Student: The target is a nucleotidyltransferase from Bellilinea: MTAMDLEEIRRYVPQIYQIAAKFGISKIFIVGSVARGDQTLHSDLDLLIEIEEGTPLFNVAGFAYECERLIGKKIDVIPLSVIEKQSDQNFYKKIRKEAVPI

The starting binder is a nanobody: QVQLVESGGGLVQAGGSLRLSCAASGFTISDSLMAWYRQAPGKEREWVAAIEVSNGDTRYADSVKGRFTISRDNAKNTVYLQMNSLKPEDTAVYYCNVLRRRGYKLSGSYWGQGTQVTVSA

In silico complex, binder last:
């Protein structure tokens, strides 16, 4: 058993976007350890997401759940709109630099 | 370990009432977004109601608005769904869900095992 890398996650992308459409998620990026290539067997999968205007935040729970069932890893989600508005521009720049679109 | 346990389901006649409970362990619900979903056989799991536990703000699906009430009891670390004026189309397994806030992250989607609600004509 090996840590799931970016290439393995990419195999799920069509199914991930089918789930995203159900829950009002328009764009998805991988961030964190998987994006950097330093993931471990126990690493969560961190996703940066764009949410369609008017989508309830609770839809994120459904998206994360179905992705967890699909992939077999815990999903942490960061809405892009939340980090864009923060005064800590160093964190925003770091996340955007490492983000890998899928 | 985060765990959610639903209870309070059962068989009830149309027009009747049930109260569902979702007891949480492994975390304190006070900073969580908690929700009820339901799934009828052969259908997709659908959202029913949600509560922002910190401030008590609630939202409801149109199909249950005015009939169902979501509430919280922080001392018991529990969320409730009061279901009134039940209809046969409310028949489903009801699931509790939590989405925990951790800084910029919405961390993990956690679900209970579900509790069956059956509404007879």
């Amino acid at each position: 058993m090996t840590a799931m890398d970016l290439e393995e996650i990419r195999r799920y992308v069509p199914q991930i976007y089918q789930i995203a459409a159900k829950f009002g998620i328009s764009k998805i990026f991988i961030v964190g350890s998987v994006a950097r290539g330093d993931q471990t067997l126990h690493s969560d999968l961190d996703l940066l997401i764009e949410i369609e205007e008017g989508t309830p935040l609770f839809n994120v729970a459904g998206f994360a759940y179905e992705c967890e069932r699909l992939i077999g890893k815990k999903i942490d989600v960061i809405p892009l709109s939340v980090i864009e508005k923060q005064s800590d521009q160093n964190f925003y720049k770091k996340i955007r630099k490492e983000a890998v679109p899928i | 370990q985060v765990q959610l346990v639903e209870s309070g389901g059962g068989l009830v006649q149309a027009g009747g009432s049930l109260r569902l409970s979702c007891a949480a362990s492994g975390f304190t619900i006070s900073d969580s977004l908690m929700a009820w979903y339901r799934q009828a056989p052969g259908k997709e799991r659908e959202w029913v109601a949600a509560i922002e536990v910190s401030n008590g703000d609630t939202r409801y699906a149109d199909s249950v608005k005015g009939r169902f009430t979501i509430s919280r009891d922080n001392a018991k670390n529990t969320v409730y769904l009061q279901m009134n004026s039940l209809k046969p189309e409310d028949t489903a397994v009801y699931y509790c869900n939590v989405l925990r806030r951790r800084g910029y992250k919405l961390s993990g989607s956690y679900w209970g095992q579900g509790t069956q609600v059956t509404v007879s004509a």

How does it sit?

Tutor: Mostly through CDR3. Numbering sequentially along each chain, its Leu99 and Leu106 cover the target's helical patch of Leu57, Val60 and Ala61. Leu106 also pairs backbones with target strand residue Val77, while binder Lys105 forms salt bridges to Asp46 and Asp76. CDR2 meets target Phe58, and the framework meets Tyr65. Every structure and effect on binding here comes from computation, not experiment.

Student: If we make L99V, do we lose affinity?

Tutor: No, predicted affinity is about the same. The shorter valine keeps target Ala61 but no longer reaches Val60. Binder Leu106 also leaves Leu57, while binder Tyr37 gains Tyr65, perhaps compensating. The start remains our working design.

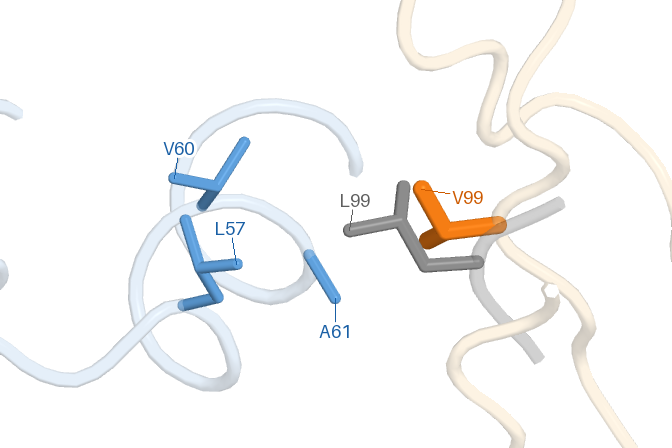
L99V, with the old side chain gray, the new one orange, and target Leu57, Val60 and Ala61 blue. These views use one predicted model apiece and draw its polar contacts as dashes; the description keeps to bonds found in a majority of the models.

Student: Are M34F, L99I and K105N together deleterious to binding?

Tutor: Yes, they are predicted to be, so we drop them. No reliable bound arrangement emerges. Neutral asparagine cannot replace Lys105's salt bridges to the target aspartates, a plausible cost, though the other changes may contribute.

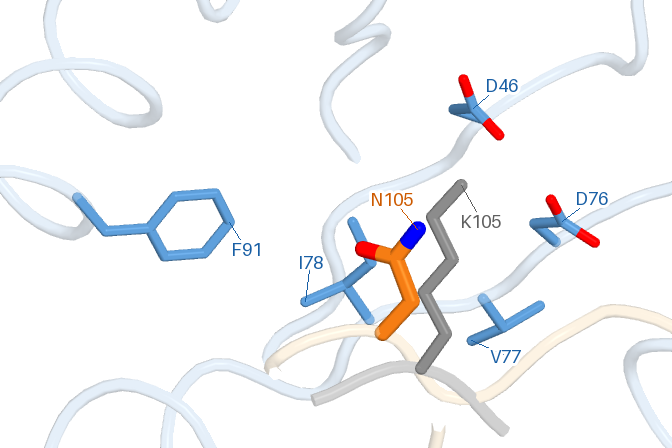
K105N beside target Asp46, Asp76 and Ile78.

Student: Is the variant with L33V and S109L worse at binding than the working design?

Tutor: No, it is predicted to be better, and it becomes the working design. Where Ser109 only grazed the target, leucine rests against Ala64, Tyr65 and Glu68, probably burying more helix surface. In CDR1, Val33 keeps target Leu57 and adds Ala61, and framework Glu44 gains a salt bridge to target Arg69. Neither change can take sole credit.

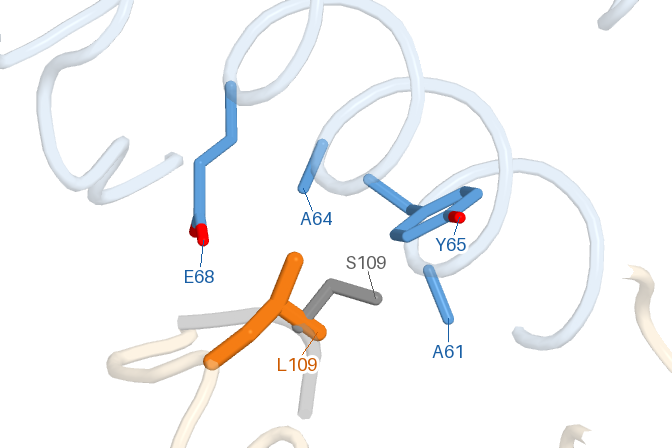
S109L beside target Ala61, Ala64, Tyr65 and Glu68.

Student: Do A50I, L99G and L106Y cost us anything?

Tutor: Yes, a great deal of predicted binding, and we discard them. The binder cannot be placed with confidence, so we reason from the old contacts. Glycine removes the side chain covering target Val60 and Ala61, while the larger Ile50 and Tyr106 might crowd target Phe58 and Leu57, respectively.

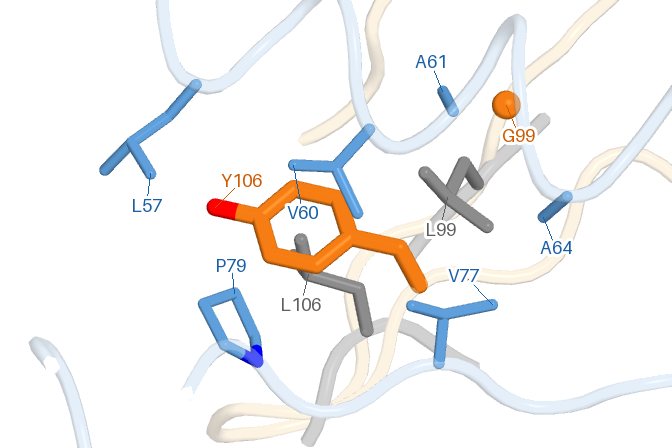
L106Y and L99G near target Leu57, Val60, Ala61 and Val77.

Student: Imagine a version differing only by Y104W, L106I and L109Y. How would its affinity compare?

Tutor: Its expected affinity is far lower, so the working design stands. All three positions were already engaged: 104 with target Ile83 and Phe91, 106 with Leu57, Val60 and Pro79, and 109 around Tyr65. Bigger rings or different branching may fit poorly, but there is no trustworthy structure to confirm it.

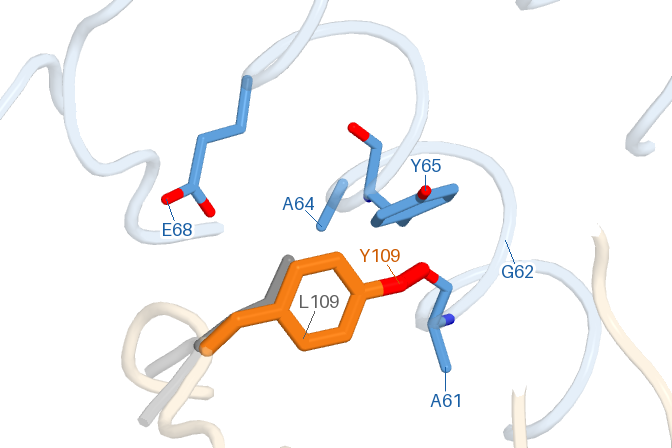
L109Y beside target Ala64, Tyr65 and Glu68.

Student: If L99F, R101L and L106H were the only differences, would binding remain the same?

Tutor: No, modelled binding increases, and all three carry forward. Phe99 keeps target Val60 and Ala61 and extends to Leu57 and Ala64. Arg101 had no lasting contact, whereas leucine reaches target Leu57, Ile78, Pro79 and Val82. His106 gives up leucine's packing and backbone bond, and Lys105 loses target Asp76. Broader nonpolar coverage may outweigh those losses.

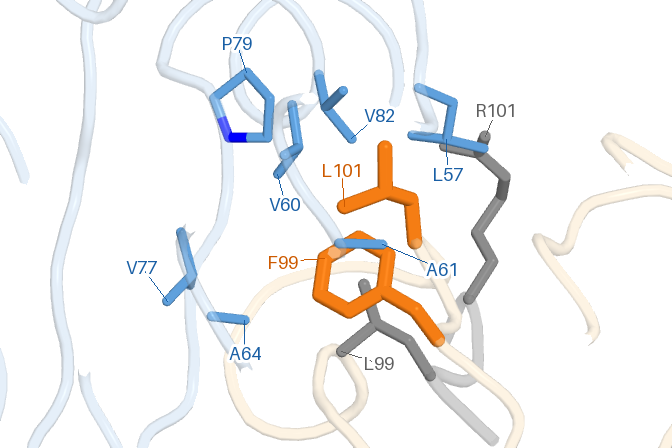
L99F and R101L with target Leu57, Val60, Ala64, Pro79 and Val82.

Student: If we make F99D and L109F, do we lose affinity?

Tutor: Yes, computed affinity falls sharply, and neither is kept. No convincing complex forms in the prediction. Aspartate would put a charge where Phe99 covers the target's nonpolar patch, and stripping water from a charge is costly. Phenylalanine may also be too bulky at 109.

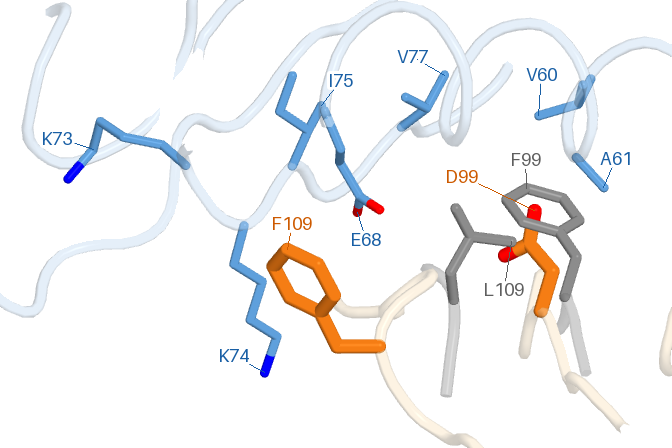
L109F and F99D near target Val60, Ala61, Glu68 and Lys74.

Student: Is the combination of D57E, R102E and G108A deleterious?

Tutor: No, it is predicted to be advantageous and becomes the working design. The changed residues explain little: Glu57 touches target Phe58 as aspartate did, while positions 102 and 108 lose their faint contacts. CDR3 may settle differently, since its His106 now hydrogen-bonds to target Asp76, its Tyr104 meets Gln86, and its Lys105 meets Phe91.

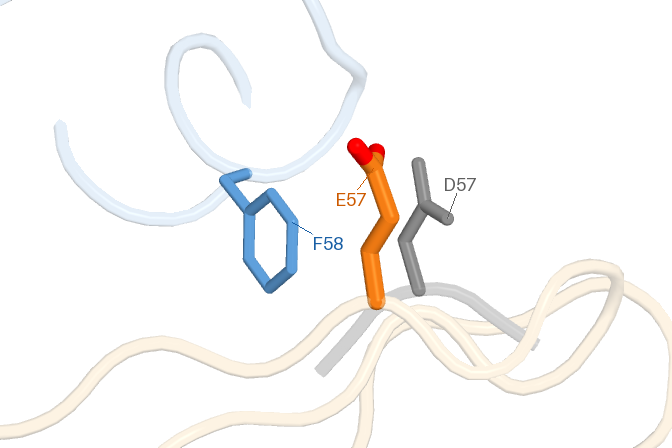
D57E beside target Phe58.

Student: Is the D31E variant worse at binding?

Tutor: Yes, far worse in the prediction, so Asp31 stays. This CDR1 residue only brushes target Leu57, and glutamate, with the same charge and one more carbon, makes no stable contact. The contacts don't explain so large a loss.

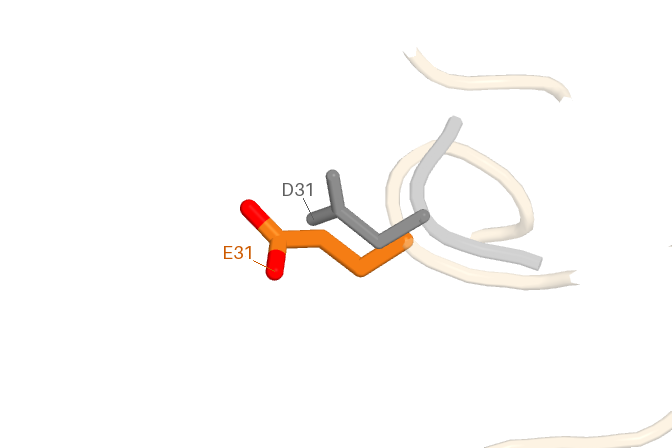
D31E, with no target residue close enough to draw.

Student: Do V33K, L101I and S107V cost us any binding?

Tutor: Yes, much of the predicted binding is lost, and we reject them. The new geometry is uncertain. Lysine brings a charge toward target Leu57, Phe58 and Ala61, isoleucine reshapes a contact with Leu57, and valine lacks the hydroxyl through which Ser107 bonds to the target's Val77 backbone. Any of these could hurt.

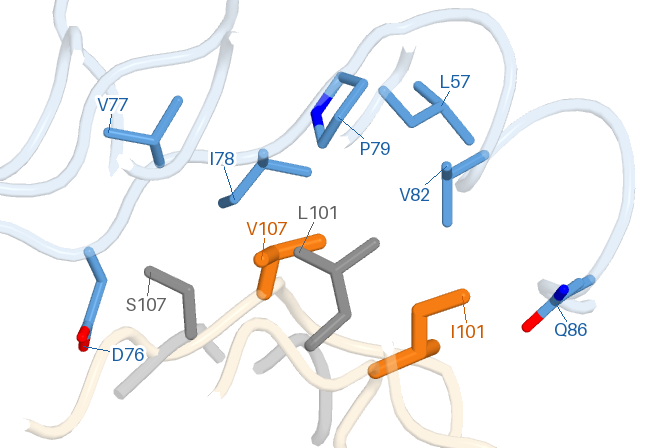
L101I and S107V near target Leu57, Asp76, Val77 and Pro79.

Student: Imagine only L101R and L109S differ. How would affinity compare?

Tutor: It is computed to be far lower, so both leucines stay. These changes restore the starting residues. Arg101 touches target Val82 instead of Leu57, and Ser109 merely skims Glu68 and Lys74, surrendering the packing on Ala64 and Tyr65. This supports the value of nonpolar coverage without separating the two positions.

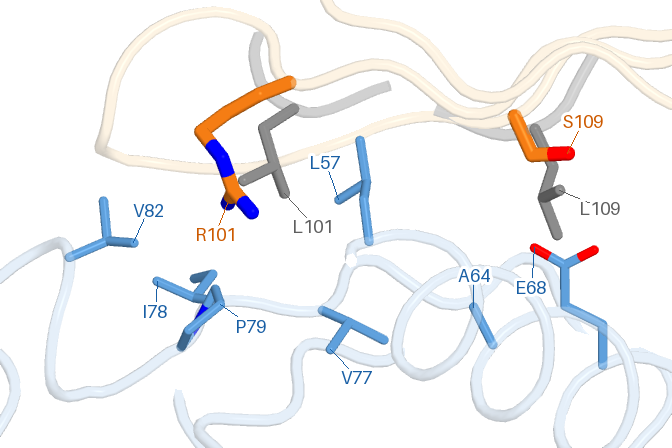
L101R and L109S with target Leu57, Ala64, Glu68 and Val82.

Student: If N55G were the only difference, would binding remain the same?

Tutor: No, it is predicted to increase, and Gly55 joins the working design. Neither residue at this CDR2 position holds the target. Elsewhere, binder Arg45 gains backbone hydrogen bonds to target Tyr65 and Arg69, and Glu44 packs against that arginine, while binder Glu57 and Arg59 lose contacts. Glycine permits unusual backbone angles, so it may help indirectly by relaxing the loop.

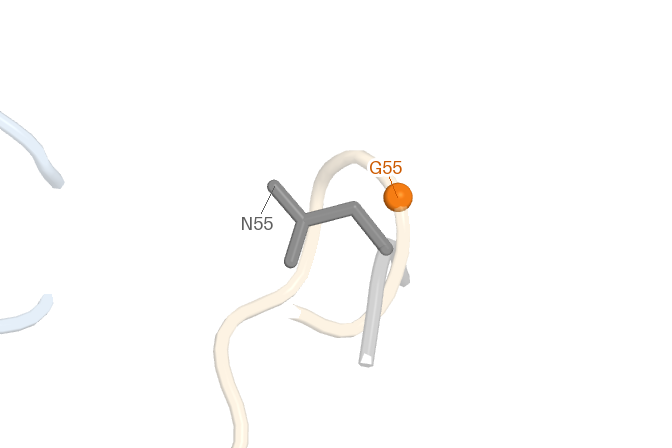
N55G, with no target residue near enough to show.

Student: If we make V33Q and S107R, do we lose affinity?

Tutor: Yes, expected affinity drops steeply, and we keep neither. Without a dependable structure, the reasons are tentative. Glutamine puts a polar amide by target Leu57 and Phe58. Arginine might seem suited to target Asp76, but it replaces a small serine that bonds closely to the strand's backbone.

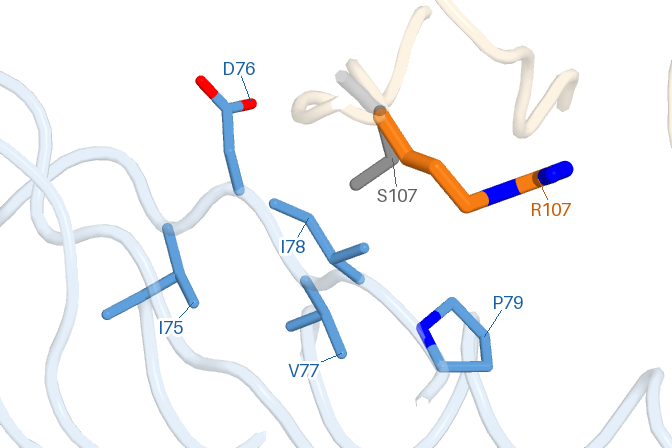
S107R beside target Asp76, Val77 and Ile78.

Student: Are H106W, S107Y and L109Y deleterious?

Tutor: Yes, severely so in the prediction, and they are set aside. Trp106 lies against target Asp76, Ile78 and Phe91 but loses histidine's hydrogen bond. Tyr107 reaches target Leu57 and Pro79, and Tyr109 gains hydrogen bonds while leaving Tyr65. Meanwhile, some framework contacts with target Arg69 disappear. The large rings may make local contacts at the expense of the overall fit.

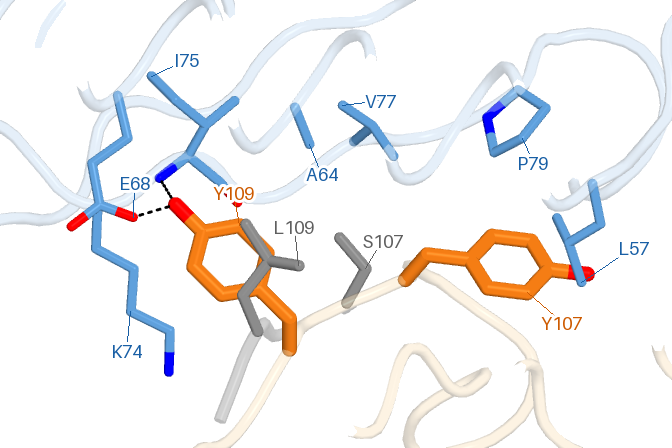
L109Y and S107Y with target Leu57, Glu68, Lys74 and Val77.

Student: Is the variant with Y104R, K105R and L109Y a worse binder?

Tutor: Yes, it is modelled as far worse, so the working design holds. Arg105 preserves lysine's salt bridge to target Asp88 and its contact with Phe91. However, Arg104 loses tyrosine's hold on both, touching Val82 and Gln86. Binder Tyr109 also loses Glu68, and Phe99 loses Ala64, so the damage may be shared.

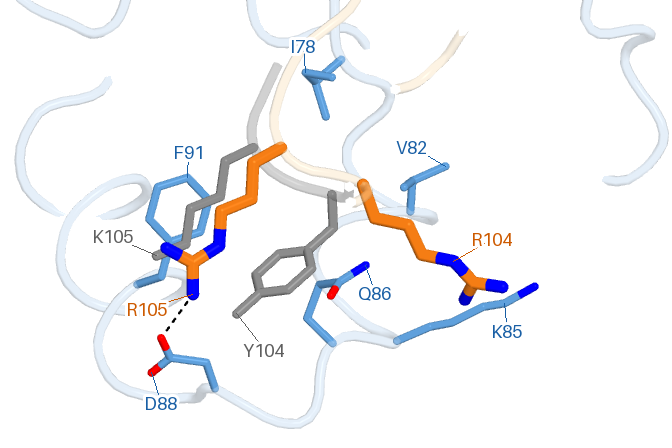
Y104R and K105R near target Val82, Gln86, Asp88 and Phe91.

Student: Do E52D, Y104G and H106I cost us anything?

Tutor: Yes, the predicted loss is large, and none is retained. The binder's placement is unresolved, but each old side chain made hydrogen bonds to the target: Glu52 to the Leu57 and Phe58 backbone, Tyr104 to Asp88, and His106 to Asp76. Aspartate may be too short, and glycine and isoleucine have no side-chain groups for such bonds.

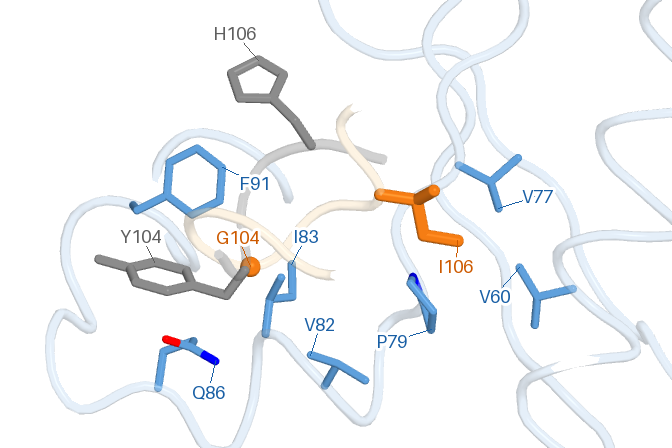
Y104G and H106I near target Val77, Gln86 and Phe91.

Student: Imagine S107Y alone. How would affinity compare?

Tutor: Predicted affinity is lower, so Ser107 stays. Tyrosine reaches target Leu57 and Pro79 and pairs backbones with Val77, but serine's side-chain bond to Val77 and backbone bond to Asp76 go. Binder Leu101 also loses Leu57, and Tyr104 loses Phe91, suggesting that the ring displaces useful neighbors.

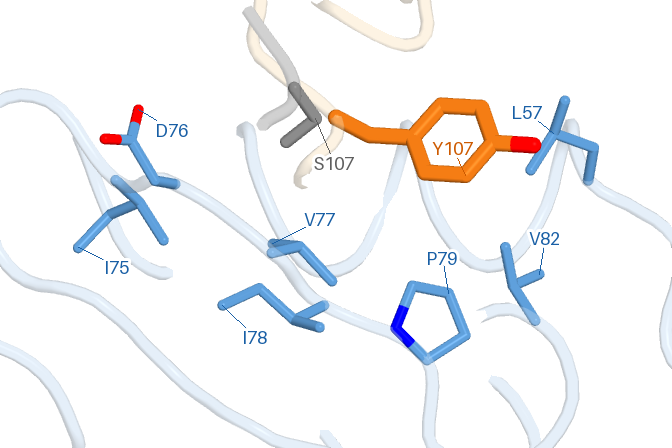
S107Y beside target Leu57, Asp76, Val77 and Pro79.

Student: Which design comes out best overall?

Tutor: The one carrying L33V, N55G, D57E, L99F, R101L, R102E, L106H, G108A and S109L. It is predicted to bind far better than the start, with a confidently modelled interface.

Its sequence is: QVQLVESGGGLVQAGGSLRLSCAASGFTISDSVMAWYRQAPGKEREWVAAIEVSGGETRYADSVKGRFTISRDNAKNTVYLQMNSLKPEDTAVYYCNVFRLEGYKHSALYWGQGTQVTVSA

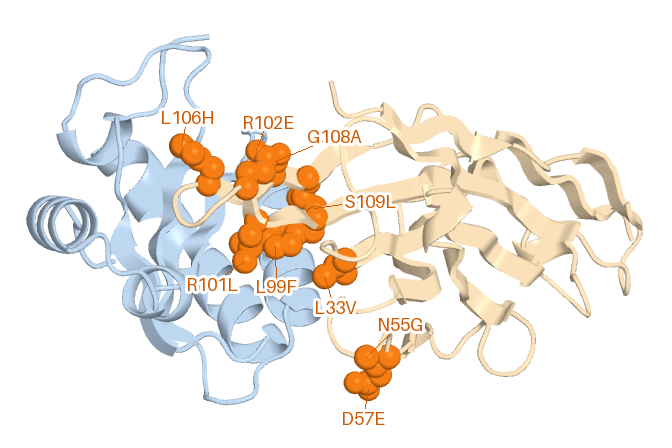
The final complex, with the target pale blue, the binder pale orange, and side chains that differ from the start as orange spheres.

Student: What does this target want from a binder?

Tutor: The predictions favor nonpolar coverage of the target's helical face from Leu57 to Glu68, supplied by binder Val33, Phe99, Leu101 and Leu109. Binder Trp47, Ala50 and Arg59 surround target Phe58, while binder Tyr37 and Trp111 meet Tyr65.

Around that core, they favor polar groups with suitable reach: binder Glu52 for the target's Leu57 and Phe58 backbone, Glu44 for Arg69, His106 for Asp76, a small Ser107 for Val77, and Tyr104 and Lys105 for Asp88. They also prefer binder Asp31 and Gly55, for reasons direct contacts leave unclear.

They disfavor tyrosine at binder position 107. Designs with polar or charged residues at 33, glycine or aspartate at 99, or aromatic rings at 109 also fare poorly, though those changes always come with others. Added bulk seems useful only where it fits alongside the rest of the interface.